Side-chain swaps in a minibinder against chicken interferon type A3

An arginine flanked by exposed leucines stands out from a helix of chicken interferon type A3, placing a positive charge amid a greasy surface. This helix, a neighboring helix and a long loop form the site for an 88-residue minibinder. Every gain, loss or lack of change described here is a computed estimate, and the structures too are computed rather than measured.

Target sequence: CNHLRPQDATFSHDSLQLFRDMAPTLLQLCPQHNASCSFNDTILDTSNTRQADKTTHDILQHLFKILSSPSTPAHWNDSQRQSLLNRIHRYTQHLEQCLDSSDTRSRTRWPRNLHLTIKKHFSCLHTFLQDNDYSACAWEHVRLQARAWFLHIHNLTGNTRT

Starting binder: DWIEFYLLLEKNKKSSKARPLLIKVIKAMAKVFSSFDDPESKELAKELKEQEKKIDKYTKEQLQFIVSQALDYLSDEMFKEFMKEFNQ

A model of the two together, with the target as the first chain:
Amino acid sequence: CNHLRPQDATFSHDSLQLFRDMAPTLLQLCPQHNASCSFNDTILDTSNTRQADKTTHDILQHLFKILSSPSTPAHWNDSQRQSLLNRIHRYTQHLEQCLDSSDTRSRTRWPRNLHLTIKKHFSCLHTFLQDNDYSACAWEHVRLQARAWFLHIHNLTGNTRT
Amino acid sequence: DWIEFYLLLEKNKKSSKARPLLIKVIKAMAKVFSSFDDPESKELAKELKEQEKKIDKYTKEQLQFIVSQALDYLSDEMFKEFMKEFNQ
Repeated sequence: CNHLRPQDATFSHDSLQLFRDMAPTLLQLCPQHNASCSFNDTILDTSNTRQADKTTHDILQHLFKILSSPSTPAHWNDSQRQSLLNRIHRYTQHLEQCLDSSDTRSRTRWPRNLHLTIKKHFSCLHTFLQDNDYSACAWEHVRLQARAWFLHIHNLTGNTRT
Repeated sequence: DWIEFYLLLEKNKKSSKARPLLIKVIKAMAKVFSSFDDPESKELAKELKEQEKKIDKYTKEQLQFIVSQALDYLSDEMFKEFMKEFNQ
């Protein structure tokens, strides 16, 4: 998709920076966390721009949901979190308009297992938070996984070569 | 740039070289935190040295968590020193 605004061209970089600023690390290490929601990121590899845009949209919908949770840690900056959520929303609206204009009647049947695998990973993160009573260290694990997803989006948008 | 370094770690997490890379990162961070005088840096250096003693007992995933969290403690100044140490 072509960007509609100047900020769309740098969305992935700007989102990573904003996420880092809004969700600072704890003041202590959390070495006892053992649970992992593993994800084989090789399934994200694609040279197809439309596939990358669909995958980016899917990931961002899940990130929006988990980052909008009322259980996010108190030490996270709420104003910056709202700014990130708004930026994600605007970017996903851009993706929807671009994807709809070229493929309105069919979302292309892109790999069903990719969509389900992404959904399963985010469901695993939700279950992990519940199982750990939404503790600060449980959220620290989720924060780092969310950053990994923003890094994947950065790769999908093709901005890593500079 | 911190994004490029974090991308390097993410791309290598499934590699056979992931564990040696994570160990190298932990050692470099411990040296950097040890070189700063403030109490928070000294406490983090102590904590990382304790983690180093337990490296053989951690899974790759546990090391990834420790490394990812610890890297975020580096200020911009400390990150520059870390990159210098890591590239030695």

The arginine is the target's Arg147, between Leu144 and Leu151, and the binder meets it with helices 1 and 4. In each trial, the swapped residues belong to the binder and the residues they touch belong to the target.

The first trial makes Trp2Leu and Leu7Val in helix 1. Trp2 lies against Leu16, Gln17 and Arg20, hydrogen bonding to Gln17, while Leu7 rests on Leu151. Predicted binding is greatly reduced. Leu2 keeps only Arg20 and Val7 hardly reaches the target, so the smaller side chains probably bury too little surface.

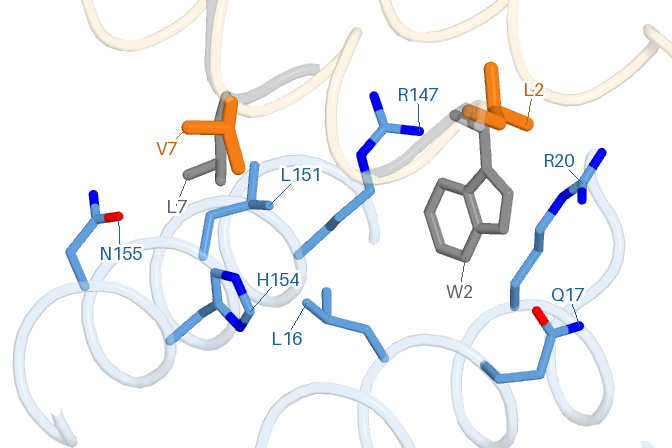
Trp2Leu and Leu7Val near target Leu16, Gln17, Arg20 and Leu151, with old side chains gray, new ones orange and target residues blue. Throughout, dashed lines are the polar contacts of just the one model drawn; the description keeps to bonds found in a majority of the models.

Next come Lys14Tyr and Tyr73Lys. Lys14, in a loop, hydrogen bonds to the Phe39 backbone; Tyr73, in helix 4, lies along Thr25 to Leu29 and bonds to their backbone. The pair ranks slightly higher and becomes the best design so far. Tyr14 keeps its bond and also leans on Phe39, while Lys73 covers less of the loop but still bonds to it. The added packing may outweigh what is lost.

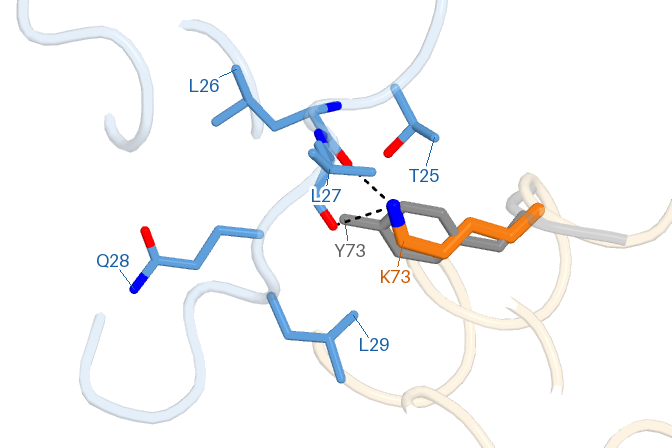
Tyr73Lys beside the target loop from Thr25 to Leu29.

The third trial pairs Lys11Arg with Gln69Thr. Lys11 only grazes Asp41 and Asn155, whereas Gln69 touches Leu29 and hydrogen bonds to Glu140 and the backbone of Gln28 and Cys30. Predicted binding is essentially unchanged, and neither swap is kept. Arg11 gains a bond to Asn155 and Thr69 merely touches Glu140, so gain and loss may cancel.

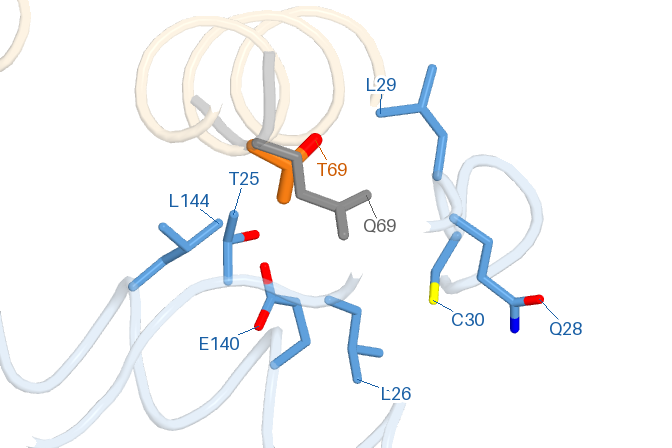
Gln69Thr among target Gln28, Leu29, Cys30 and Glu140.

Trp2Asp, Tyr14Arg, Gln69Glu and Asp72Gln follow together. Trp2 covers the Leu16 patch, Tyr14 meets Phe39, Gln69 bonds to Glu140, and Asp72 forms salt bridges with Arg143 and Arg147. This variant scores far below the best design so far. Asp2 pairs with Arg20 and Arg14 with Asp41, but these bridges apparently cannot offset losing both rings and the Asp72 bridges while setting Glu69 beside the like-charged Glu140.

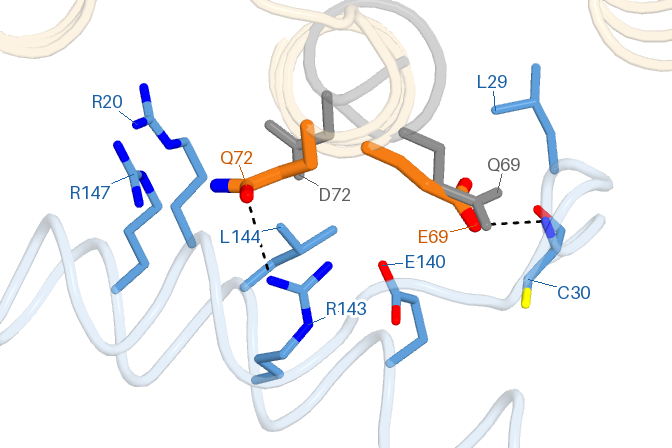
Gln69Glu and Asp72Gln facing target Glu140, Arg143 and Arg147.

The fifth trial makes Phe65Ile and Asp72Arg in helix 4. Phe65 nestles among Cys30, His33, Glu140, His141 and Leu144, and Asp72 pairs with the arginines. The result ranks slightly lower. The binder shifts, Ile65 retains only Cys30, and Arg72 sits near the positive Arg143. Its new bridge to Glu140 and hydrogen bonds to Ala23 and Thr25 may soften the cost.

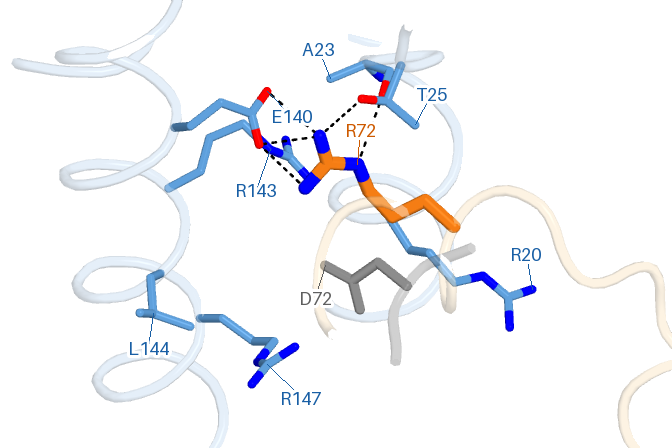
Asp72Arg with target Ala23, Thr25, Glu140, Arg143 and Arg147.

Leu7Met and Ser68Gln alter residues resting on Leu151 and Leu144, respectively. Predicted binding is improved, and both are carried forward. Met7 extends to Asn155, and Gln68 hydrogen bonds to Arg147, each keeping its leucine contact. Longer reach probably helps, though the trial does not separate the swaps.

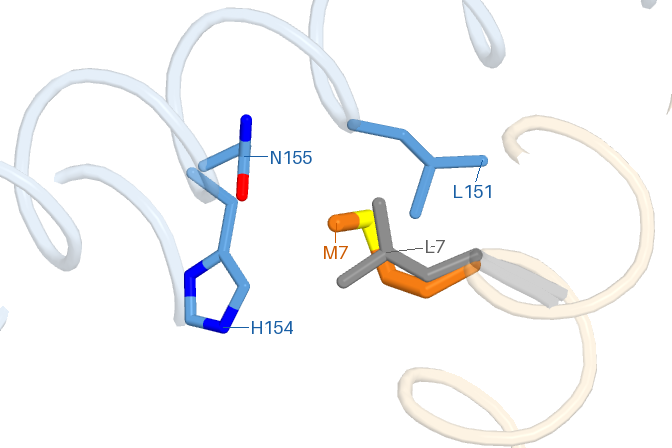
Leu7Met beside target Leu151, His154 and Asn155.

The seventh trial combines Lys73Gln and Asp76Gln. Lys73 now bonds to the backbone of Leu26 and Gln28, and Asp76, in helix 5, forms a salt bridge with Arg20. The pair is predicted to be about neutral and is not kept. Gln73 still bonds to Leu26, while Gln76 scarcely meets Arg20, suggesting that this bridge matters little or that new hydrogen bonds elsewhere compensate.

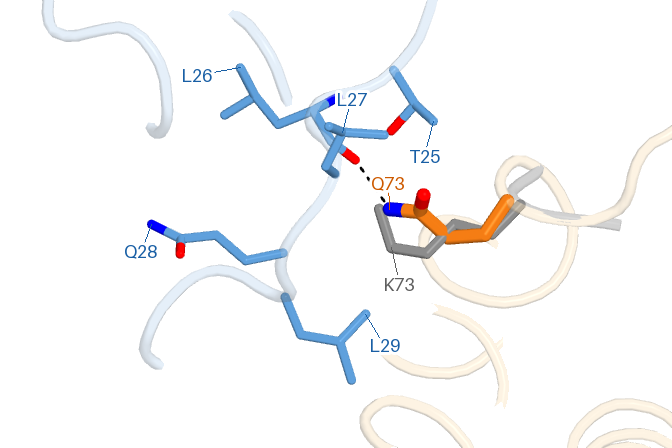
Lys73Gln along target residues Thr25 to Leu29.

Trp2Thr and Lys73Val replace the ring over the Leu16 patch and the lysine that bonds to the loop. The design ranks far lower. Thr2 just brushes Arg20, and Val73 touches Thr25 with a side chain unable to hydrogen bond. Either loss could account for the drop.

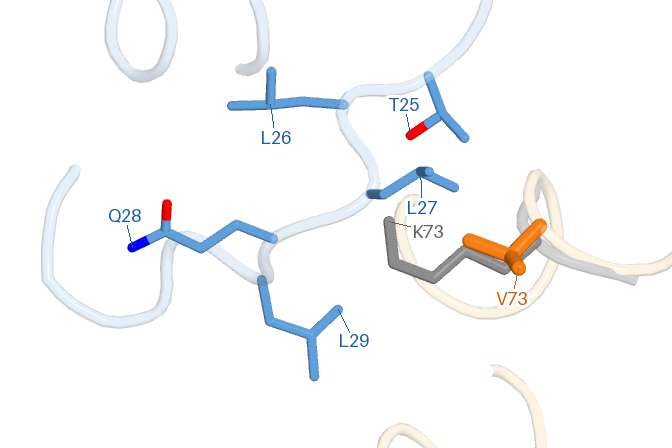
Lys73Val next to target Thr25, Leu26 and Gln28.

In the ninth trial, the swaps are Trp2Phe and Gln68Asp. Trp2 spans Leu16, Gln17 and Arg20, and Gln68 touches Leu144 and bonds to Arg147. Predicted binding is reduced. Asp68 gains a salt bridge to Arg147, yet Phe2 reaches only Arg20, which suggests that a smaller aromatic ring cannot stand in for tryptophan.

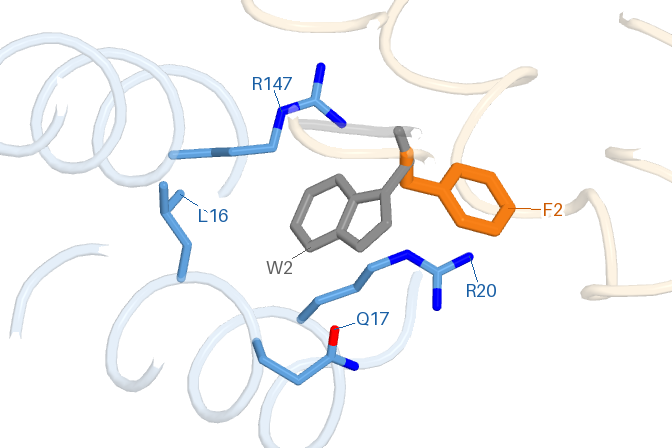
Trp2Phe near target Leu16, Gln17 and Arg20.

Met7Phe and Tyr14Phe come next. Met7 lies on Leu151 and Asn155; Tyr14 touches Phe39 and Asn40 and bonds to the Phe39 backbone. Together they are predicted to be strongly deleterious. Phe7 adds His152, but Phe14 has no lasting contact, and the binder shifts, taking its Trp2 off the Leu16 patch. The bulk of Phe7, the missing tyrosine hydroxyl, or both may be responsible.

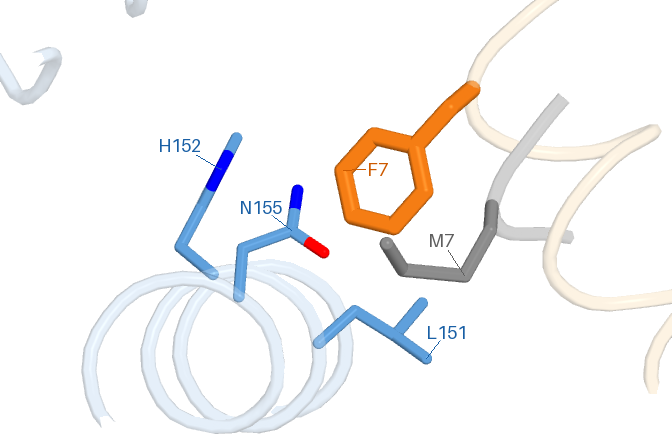
Met7Phe against target Leu151, His152 and Asn155.

The eleventh trial makes Trp2Ser, Lys53Ser, Leu63Ile and Gln68Leu. Trp2 covers its usual patch and Gln68 bonds to Arg147, while Lys53 and Leu63 have no regular target partner. The variant scores far below the best design so far. Ser2 hardly reaches Arg20, Leu68 keeps only Leu144, and the others stay off the interface. The lost tryptophan is again a likely contributor.

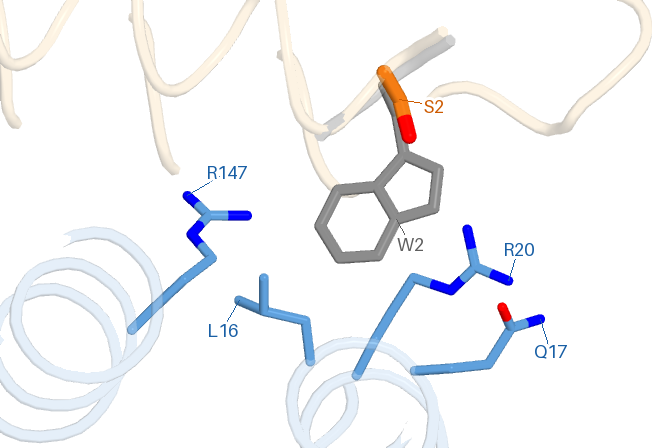
Trp2Ser with target Leu16, Gln17 and Arg20.

Then come Met7Leu, Tyr14Lys, Glu47Ile and Met78Lys. Met7 touches Leu151 and Asn155, Tyr14 holds Phe39, Glu47 in helix 3 meets Leu29, and Met78 makes no consistent contact. Predicted binding is sharply reduced. Leu7 loses Asn155, Lys14 trades Phe39 for bonds to Asn40 and Asp41, and Ile47 stays on Leu29. Undoing earlier swaps may hurt, although Lys78, still off the target, could also disturb the binder's fold.

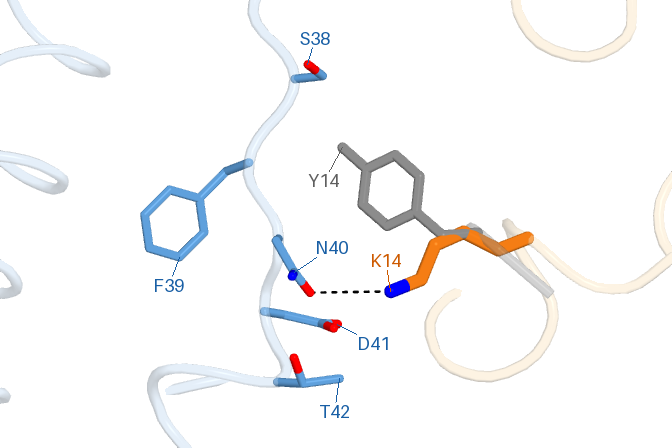
Tyr14Lys beside target Phe39, Asn40 and Asp41.

The thirteenth trial joins Ile3Leu, Gln68Asp, Gln69Asp and Lys73Leu. Ile3 touches His13 and Leu16, Gln68 bonds to Arg147, and Gln69 and Lys73 bond to the loop backbone. The design ranks far lower. Its placement on the target is too uncertain to yield contacts, so added negative charge near Glu140 and lost loop bonds are only possible causes.

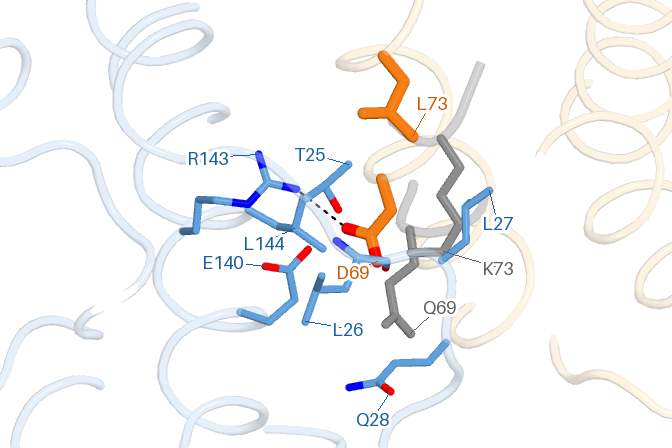
Gln69Asp and Lys73Leu with target Leu26, Gln28 and Glu140.

Ala30Ile, Glu40Ile, Glu47Leu and Glu85Ile are tried next. Of the old residues, only Glu47 consistently touches the target, at Leu29. The set scores slightly above the best design so far and replaces it. Leu47 rests on Leu29, the others remain uninvolved, and the binder's Gln68 loses its bond to Arg147. Leucine may suit the greasy neighbor better, but the contacts do not clearly explain the gain.

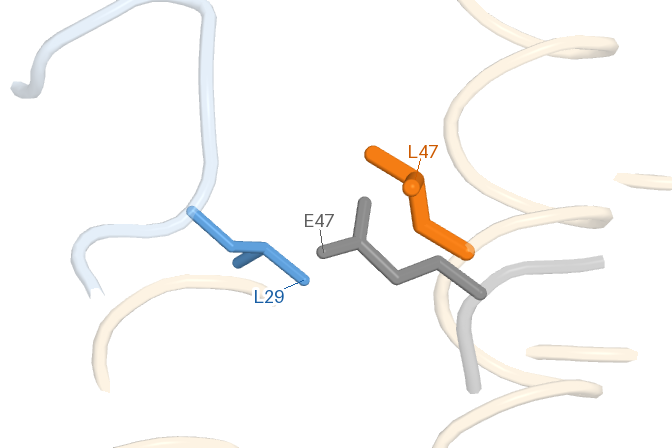
Glu47Leu next to target Leu29.

The fifteenth trial makes Met7Gln and Gln62Tyr. Met7 lies on Leu151 and Asn155, and Gln62 touches Gln32 with a backbone hydrogen bond. The pair is predicted to be deleterious. Gln7 exchanges Asn155 for Thr160, while Tyr62 lies against Pro31 and Gln32 without the bond. That loss, or a more polar side chain on Leu151, may be the cost.

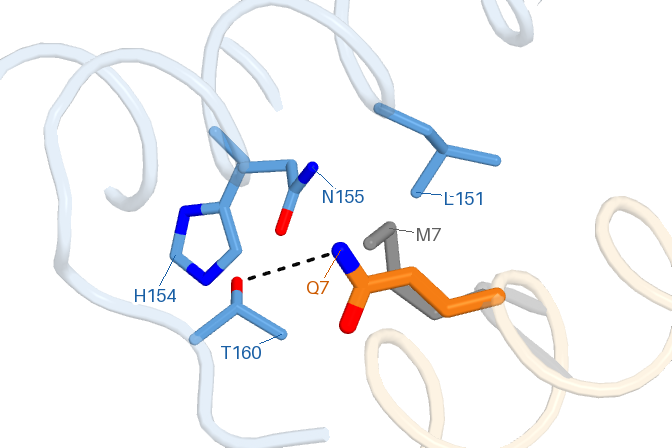
Met7Gln among target Leu151, Asn155 and Thr160.

The best design overall comes from the fourteenth trial and carries Leu7Met, Lys14Tyr, Ala30Ile, Glu40Ile, Glu47Leu, Ser68Gln, Tyr73Lys and Glu85Ile. It ranks far higher than the start, with a confidently predicted interface.

Final binder: DWIEFYMLLEKNKYSSKARPLLIKVIKAMIKVFSSFDDPISKELAKLLKEQEKKIDKYTKEQLQFIVQQALDKLSDEMFKEFMKIFNQ

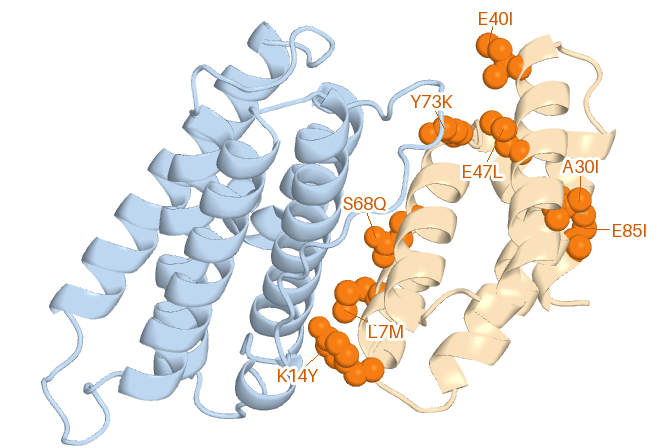
The final complex, with the target pale blue, the binder pale orange and side chains that differ from the start as orange spheres.

Against this target, the predictions favor tryptophan at binder position 2 to cover Leu16, Gln17 and Arg20, flexible methionine at 7 to span Leu151 and Asn155, and tyrosine at 14 to pack and hydrogen bond at Phe39. On helix 4, they favor phenylalanine at 65 and glutamine at 68 over Leu144, aspartate at 72 facing Arg143 and Arg147, and hydrogen-bonding side chains at 69 and 73 along the target's loop, where some variation is tolerated. Because swaps always come in groups, each preference is an inference. The predictions argue against shrinking position 2, putting aliphatic residues at 73 or acids at 69 beside the target's Glu140, and trading aromatic packing for salt bridges.